The target is a DUF721 domain-containing protein: MLKHSGPKKLKSIIENYALKCMKSKLSKNEIRLILNWRSIVGEEIAECTKPKKISYAQNINSGVLHLVVTNGSKALEIQHMVSLIMEKITIFFGYKAVYGVKIKQESIDYFAV

The starting nanobody, numbered sequentially rather than by an antibody scheme, is: EVQLVESGGGLVQPGGSLRLSCAASGFTFIRYLMAWYRQAPGKGRELVAGINNLGTTAYADSVKGRFTISRDNAKNTLYLQMNSLRPEDTAVYYCAAEILYTFEGGEDEEYWGQGTLVTVSS

The two are predicted to dock like this:
Amino acid sequence: MLKHSGPKKLKSIIENYALKCMKSKLSKNEIRLILNWRSIVGEEIAECTKPKKISYAQNINSGVLHLVVTNGSKALEIQHMVSLIMEKITIFFGYKAVYGVKIKQESIDYFAV
Amino acid sequence: EVQLVESGGGLVQPGGSLRLSCAASGFTFIRYLMAWYRQAPGKGRELVAGINNLGTTAYADSVKGRFTISRDNAKNTLYLQMNSLRPEDTAVYYCAAEILYTFEGGEDEEYWGQGTLVTVSS
């Protein structure tokens, strides 16, 4: 009987991701939001959106989520869901982490650098 | 043309109150997140309070409980009720507007007023 060997290098993976977020200057809340986006907002919203950042001053504990809508046909639908999206984010953080959602509709050319 | 015109600043004693107004024109008001910023002498501009188009608000810790941001979408006007004023609230206060939806190309449009001076002097 082969025993499962020791745990994978999960801690190292988490540390490497934290270094990337430090270099990008994302806050802890931004990192948690991005990593958990699909579970926060659900599959339908997550399939056509990408959270980019939360813009806020350091003296304010709430900010504006910058949200990219990757499917232009869904942009109006997502705009009508802003209250729901903010509610789901509030539930996840346990406080009003965002008070606004700024939507940017981007083209499929995003892959071209 | 877009205009943001602040009013209501002035000289007030500590503990006093002022109400700032910002009249907006030249854009569809309900499409914008509105905010009050302030800049004290020798310091950078800082966010005081913000309010989205649905009425959801956020406040700087230093003003929470003393200041109330509000908007009247029918009158295209942003307000800041400032109570229990302190000398450290002395600053030029600016009205700002940020578009909540943009198309591709990523042009973020921010508009700023000229500012109104608030002086809290003991």

All structures and effects on binding described here come from computation, not experiment.

## Trial 1: L33I, G50H, A58Q

After L33I, G50H and A58Q, the binder shows a large predicted loss in affinity relative to the starting design, our first incumbent. In that design, binder Leu33 and Ala58 rest against target Tyr99, Gly50 grazes it, and Leu33 also meets target Val64. The variant cannot be placed reliably, so its contacts are unknown. Larger residues at 50 and 58 may crowd the tyrosine.

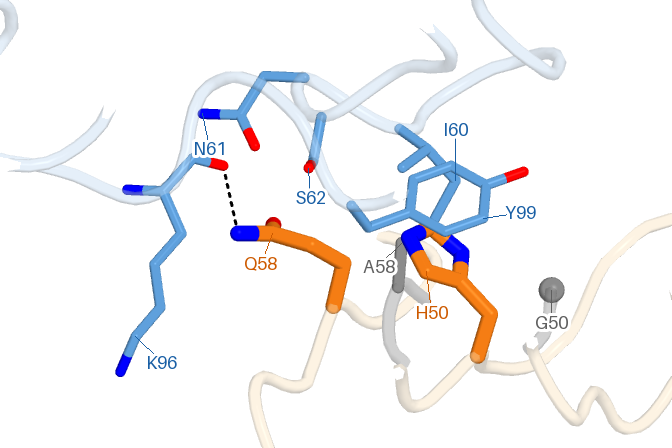
A58Q and G50H near target Ile60, Lys96 and Tyr99, with old side chains gray, new ones orange and target residues blue. The close-ups each come from a single predicted structure, whose polar contacts are dashed; the description keeps to bonds found in a majority of the models.

## Trial 2: T56S, I99P, T102V

Comparing T56S, I99P and T102V with the incumbent, predicted binding strongly favors the incumbent. Binder Thr56 originally touches target Lys96 and Tyr99. In the binder's CDR3 loop, Ile99 skims target Lys102, while Thr102 forms backbone hydrogen bonds with target Ile103 and Gln105. No dependable complex emerges for the variant. Proline restricts the backbone and could distort the approach to this pairing.

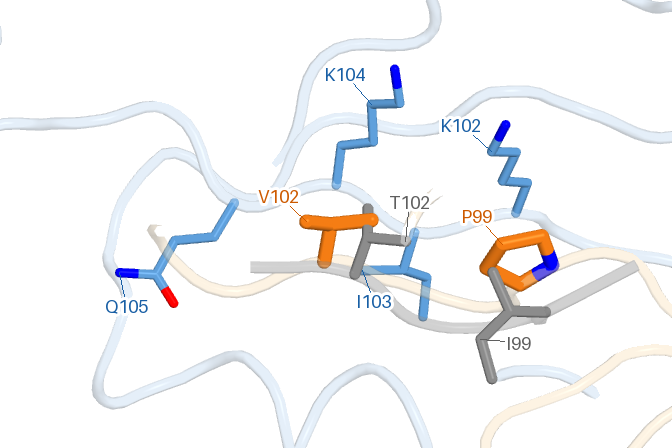
T102V and I99P beside target Lys102 through Gln105.

## Trial 3: G50R, T56N, G106T

Taken together, G50R, T56N and G106T appear to disfavor modelled binding strongly. Binder Gly50 and Gly106 only brush target Tyr99 and Lys104, respectively, while Thr56 lies against target Lys96 and Tyr99. The variant's position is uncertain. Glycine can matter by leaving room or allowing a bend, so replacing it may be costly even where it touches little.

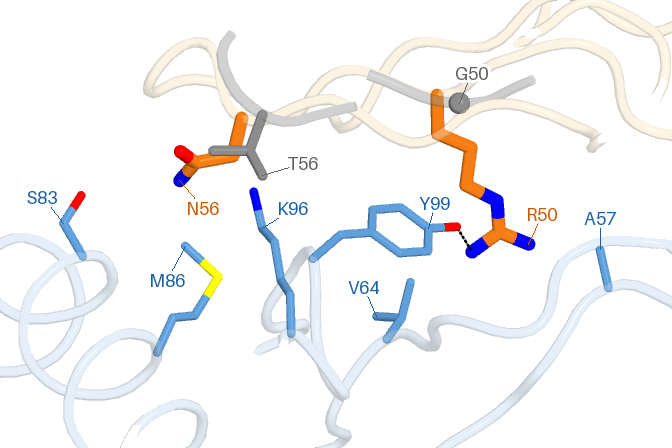
T56N and G50R with target Val64, Met86, Lys96 and Tyr99.

## Trial 4: E104K

The predicted outcome of E104K is a large loss of binding. Binder Glu104 pairs its backbone with target Gln105 and leans on target Glu106; with lysine, no convincing arrangement is found. A positive charge might seem attractive beside Glu106, but this target segment also carries Lys102 and Lys104, which may make the charge reversal unfavorable.

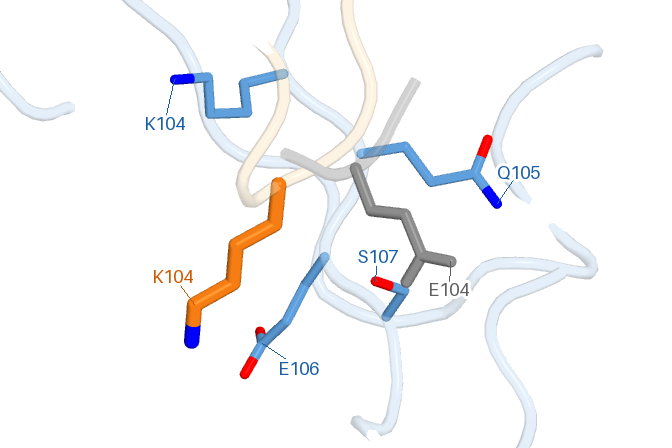
E104K beside target Lys104 through Ser107.

## Trial 5: N52D, I99Y, T102S

Next to the incumbent, the N52D, I99Y, T102S variant is predicted to bind far worse. Binder Asn52 hydrogen-bonds to the backbone of target Tyr99, and aspartate lacks its side-chain hydrogen donor. In CDR3, tyrosine adds bulk near target Lys102, while serine removes a branch that may help keep the backbone extended. Without a trustworthy structure, these explanations cannot be separated.

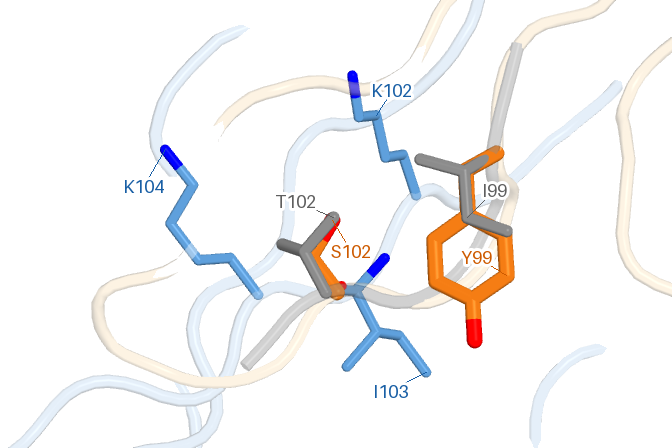
T102S and I99Y, overlaid on the incumbent's pose, near target Lys102, Ile103 and Lys104.

## Trial 6: N52D, I99L, T102V

With N52D, I99L and T102V, expected affinity falls far below the incumbent's. The CDR3 substitutions, facing target Lys102 through Gln105, roughly preserve size, yet the complex is again unresolved. Sharing N52D with the previous trial casts suspicion on a charge beside the backbone of target Tyr99, but does not isolate it.

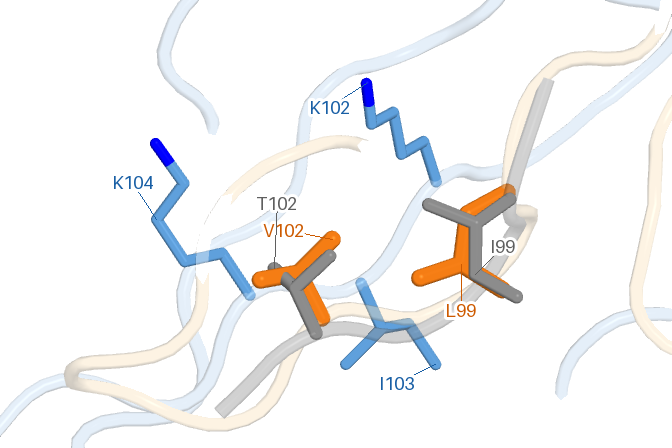
T102V and I99L, overlaid on the incumbent's pose, near target Lys102, Ile103 and Lys104.

## Trial 7: L33E, Y59I, G106A

Against L33E, Y59I and G106A, the incumbent holds a large advantage in computed binding. Binder Leu33 sits against target Val64 and Tyr99, whereas Tyr59 only skirts target Asn59 and Ile60, and Gly106 hardly reaches target Lys104. The new contacts cannot be assigned. Glutamate at 33 is a plausible liability, since burying a charge against nonpolar groups costs hydration.

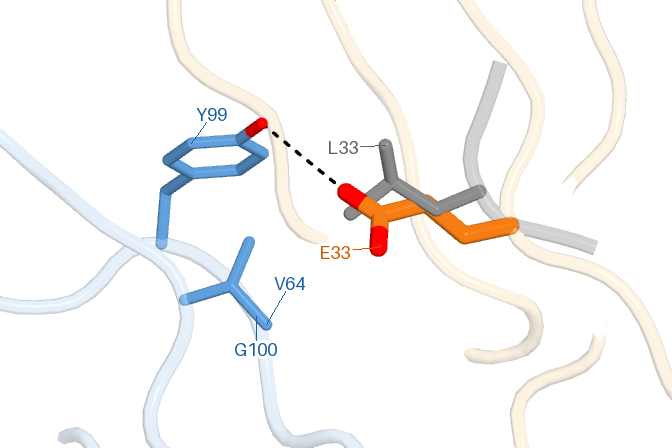
L33E with target Val64, Tyr99 and Gly100.

## Trial 8: N52D, T57A, E98D

As a set, N52D, T57A and E98D appear to weaken predicted binding. Binder Asp52 loses asparagine's hydrogen bond and close contact with target Tyr99. Meanwhile, binder Ala57 gains a backbone hydrogen bond to target Lys96, Leu54 reaches target Ser83, and Asp98 preserves the salt bridge to target Lys102. The loss at 52 may outweigh these additions. The starting design remains the incumbent.

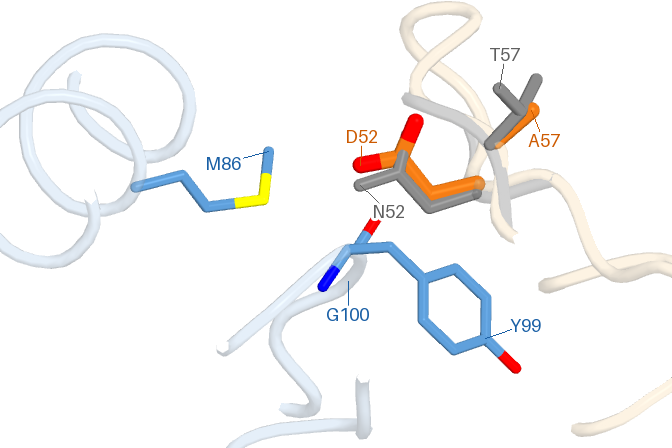
N52D and T57A near target Met86, Tyr99 and Gly100, with the old binder overlaid on the new pose.

## Trial 9: L33D, G50F, A58V

The result of L33D, G50F and A58V is a steep drop in modelled binding. All three binder positions originally border target Tyr99, and the variant has no reliable placement. As in trial 1, added bulk at 50 and 58 may obstruct the ring, and here a charge also replaces the nonpolar leucine.

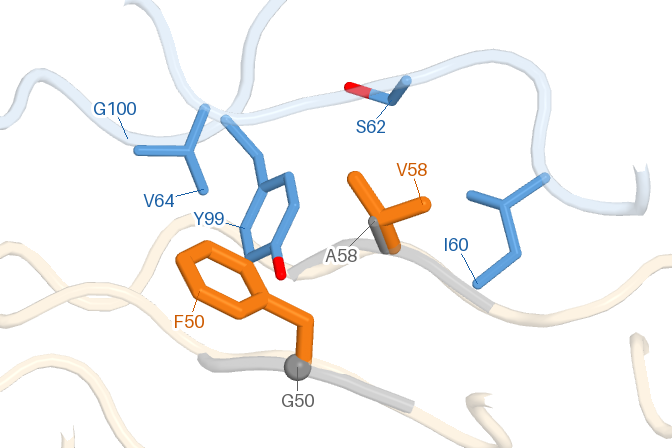
A58V and G50F, overlaid on the incumbent's pose, near target Ile60, Val64 and Tyr99.

## Trial 10: E98D, T102V, E104D

The E98D, T102V, E104D variant is predicted to bind better than the incumbent. Binder Asp98 keeps the salt bridge to target Lys102, though it gives up glutamate's packing. Val102 retains the backbone pairing and adds contact with target Lys104, whose long hydrocarbon stem suits a nonpolar neighbor. Asp104 trades packing against target Glu106 for Gln105 and Ser107, hydrogen-bonding to that serine's backbone and side chain.

All three substitutions carry forward and share the credit. E98D and T102V also occurred in losing variants, which shows why a losing combination cannot condemn each member.

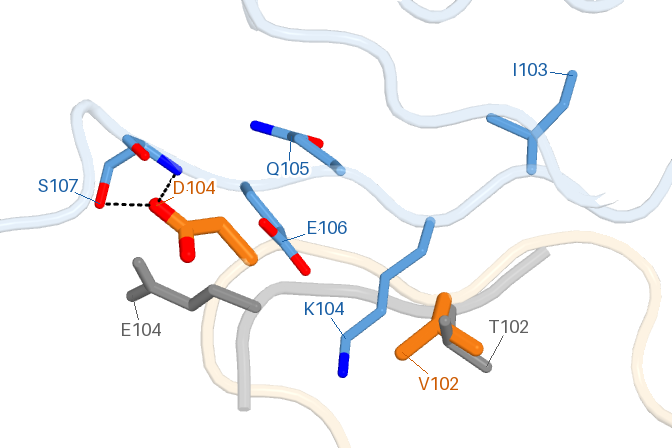
E104D and T102V along target Ile103 through Ser107.

## Trial 11: Y59I, D98S, D104E

After Y59I, D98S and D104E, predicted affinity is far below that of the new incumbent. Binder Tyr59 has only a glancing contact with target Ile60, but Asp98 pairs with target Lys102 and Asp104 bonds to target Ser107. The variant's geometry is uncertain. Serine cannot form a salt bridge, making D98S a reasonable but unproven suspect.

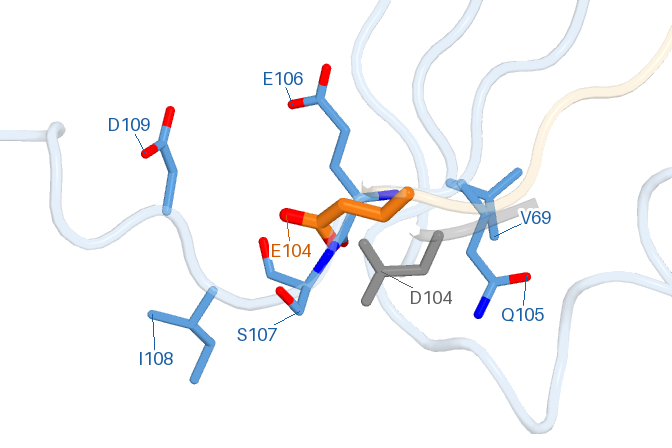
D104E, overlaid on the incumbent's pose, near target Gln105, Glu106 and Ser107.

## Trial 12: V102I

V102I versus the incumbent gives the advantage in predicted binding to the variant. Binder Ile102 has the same partners as valine: backbone bonds to target Ile103 and Gln105, and packing against target Lys104. The contacts alone therefore do not explain the gain, although the extra carbon may cover the lysine's stem more fully. Ile102 joins the incumbent.

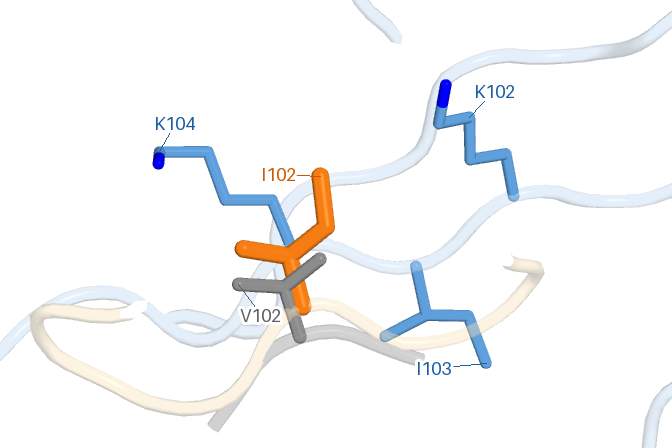
V102I beside target Lys102, Ile103 and Lys104.

## Trial 13: T56L

Taken on its own, T56L appears to disfavor computed binding strongly. Binder Thr56 nestles against target Lys96 and Tyr99, whereas leucine leaves both and touches target Met86. Leucine and methionine are chemically compatible, but that pairing apparently cannot replace the fit of a small polar residue beside the tyrosine. Threonine stays.

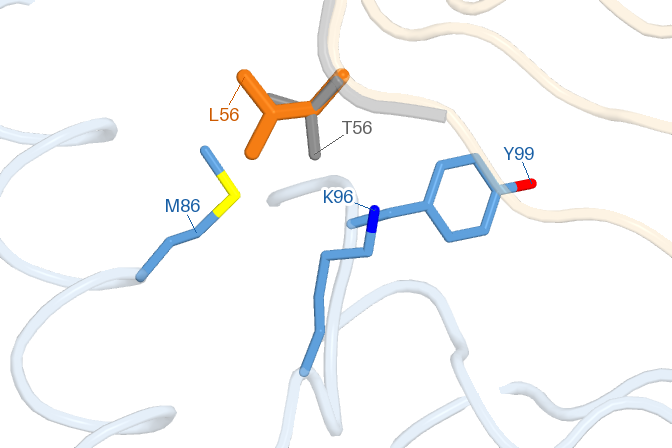
T56L among target Met86, Lys96 and Tyr99.

## Trial 14: T57Q, A58F, L100M

The outcome of T57Q, A58F and L100M is a large predicted loss of binding. Binder Phe58 still meets target Tyr99, Met100 keeps its backbone bond while adding contact with target Lys102, and Leu54 reaches target Ser83. However, Gln57 loses the backbone bond to target Lys96. Unchanged binder residues suffer too: Thr56 leaves target Tyr99, and Asp61 loses its backbone bond to target Asn59. Added bulk may be shifting this whole face of the binder.

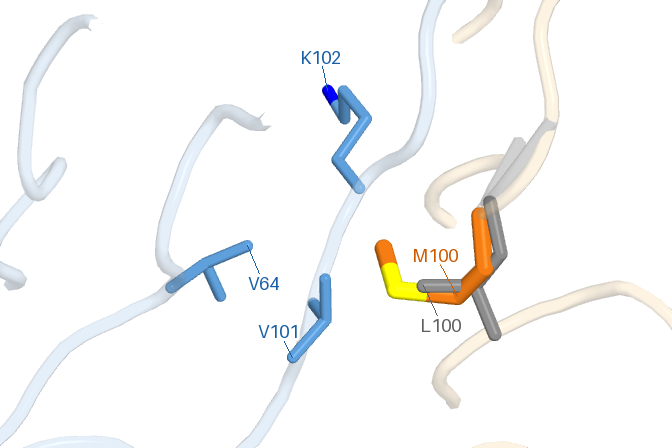
L100M near target Val64, Val101 and Lys102.

## Trial 15: L33V, Y101F, I102T

Next to the incumbent, the L33V, Y101F, I102T variant is expected to bind much worse. Binder Tyr101 lies against target Ala75, Gln79 and Ile103 and hydrogen-bonds to Gln105; phenylalanine lacks its hydroxyl. Val33 has less reach toward target Tyr99, and Thr102 offers less nonpolar surface to target Lys104. Each could contribute, but there is no credible model of the complex to check.

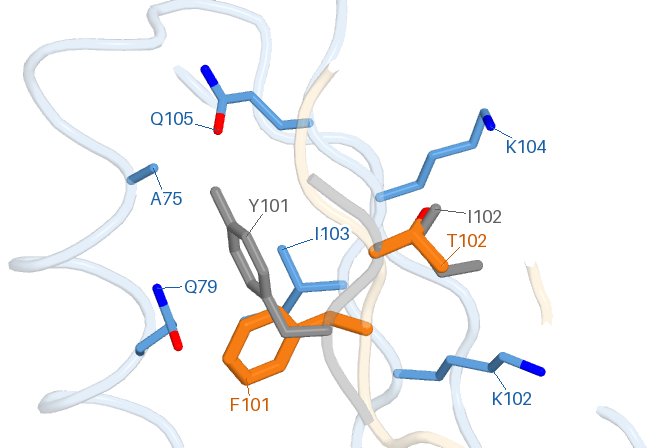
Y101F and I102T, overlaid on the incumbent's pose, near target Ala75, Gln79 and Lys102 through Gln105.

## Trial 16: L100K

After L100K, the binder shows a large loss in predicted affinity. Binder Leu100 bonds backbone to backbone with target Ile103. Lysine could in principle do likewise, yet the variant finds no well-defined position. Repulsion from nearby target Lys102 is one possible reason, so the side chain can matter even at a backbone contact.

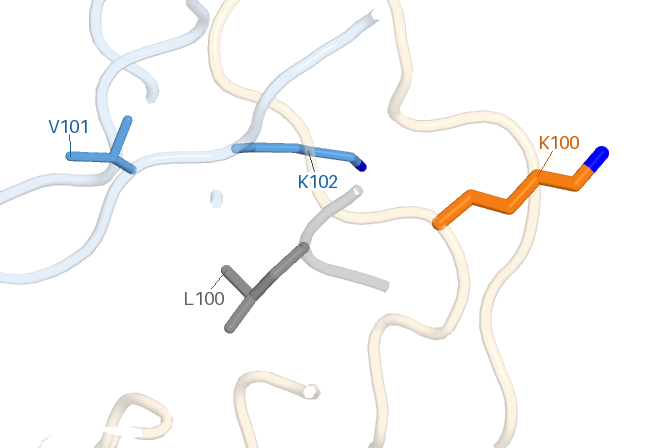
L100K, overlaid on the incumbent's pose, beside target Val101 and Lys102.

## Trial 17: T56S, F103P, D104E

Setting T56S, F103P and D104E against the incumbent, modelled binding favors the variant. Binder Ser56 gives up contact with target Lys96 but stays against Tyr99 and gains a hydrogen bond to its backbone. Pro103, like phenylalanine, only grazes target Gln105 and might stiffen the loop. Glu104 keeps contact with target Gln105 and a hydrogen bond to Ser107, while losing the bond to that serine's backbone and its other packing. All three carry forward, with their separate contributions unknown.

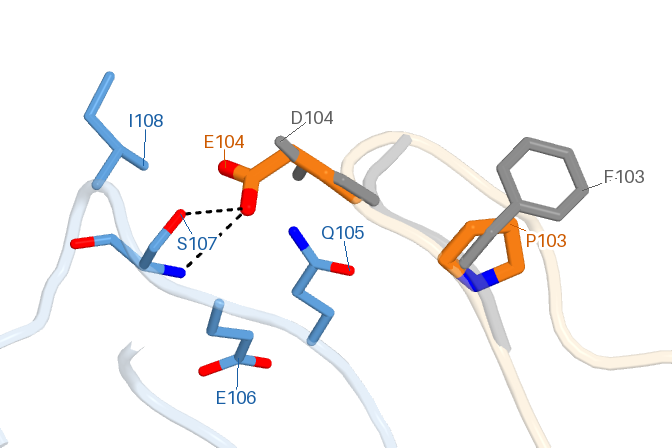
D104E and F103P along target Gln105 through Ile108.

## Trial 18: S56E

By itself, S56E appears to reduce predicted binding. Binder Glu56 still touches target Tyr99 and gains a salt bridge to target Lys96, but loses serine's hydrogen bond to the tyrosine backbone. Salt bridges compete with water, and this one apparently does not repay the loss. The incumbent keeps Ser56.

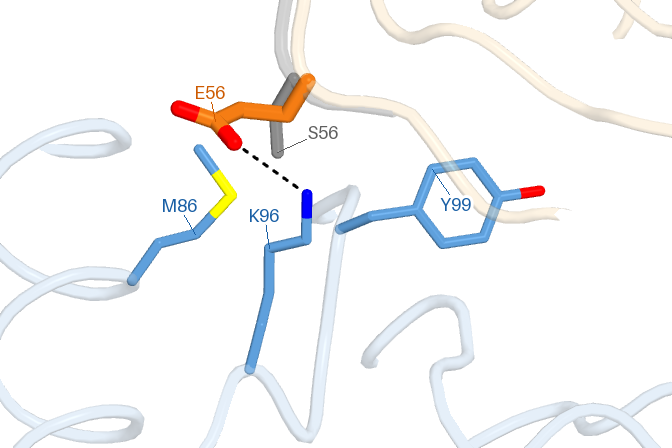
S56E among target Met86, Lys96 and Tyr99.

## What the predictions favor

The best design carries T56S, E98D, T102I and F103P, with position 104 back at glutamate. It has a confidently modelled interface and is predicted to bind far better than the start.

Its sequence is: EVQLVESGGGLVQPGGSLRLSCAASGFTFIRYLMAWYRQAPGKGRELVAGINNLGSTAYADSVKGRFTISRDNAKNTLYLQMNSLRPEDTAVYYCAADILYIPEGGEDEEYWGQGTLVTVSS

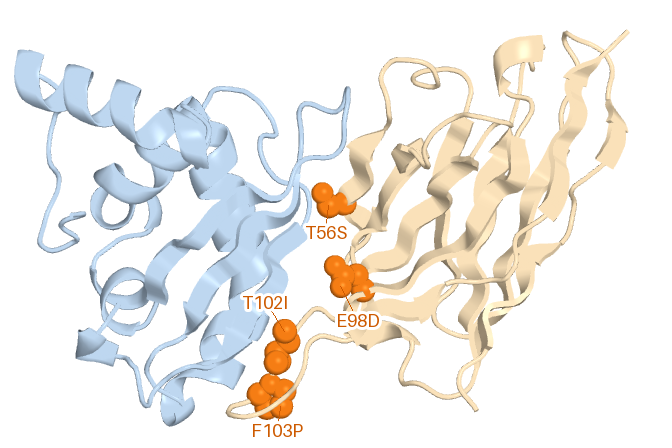
The final complex, with the target pale blue, the binder pale orange and side chains that differ from the start as orange spheres.

The predictions favor a CDR3 that pairs its backbone with target Ile103 and Gln105 through binder positions 100 and 102. Leucine serves at 100, and a branched nonpolar residue suits 102, with isoleucine ahead of valine. Between them, binder Tyr101 supplies both packing and a hydrogen bond. Acidic residues complete the loop: Asp98 and Asp108 pair with target Lys102, while glutamate or aspartate at 104 reaches target Ser107.

Around target Tyr99, the favored binder has nonpolar Leu33, small Gly50 and Ala58, and neutral hydrogen-bonding Asn52 and Ser56. The backbones of binder Thr57 and Asp61 bond to target Lys96 and Asn59, respectively, and framework Leu47 and Ala60 cover target Ile60, although no trial varies the framework.

The clearest things to avoid are lysine at binder 100 or 104 and leucine or glutamate at 56, each unfavorable alone. With less certainty, because they appear only in combinations, the predictions also discourage bulk at 50 and 58 and negative charge at 33 and 52.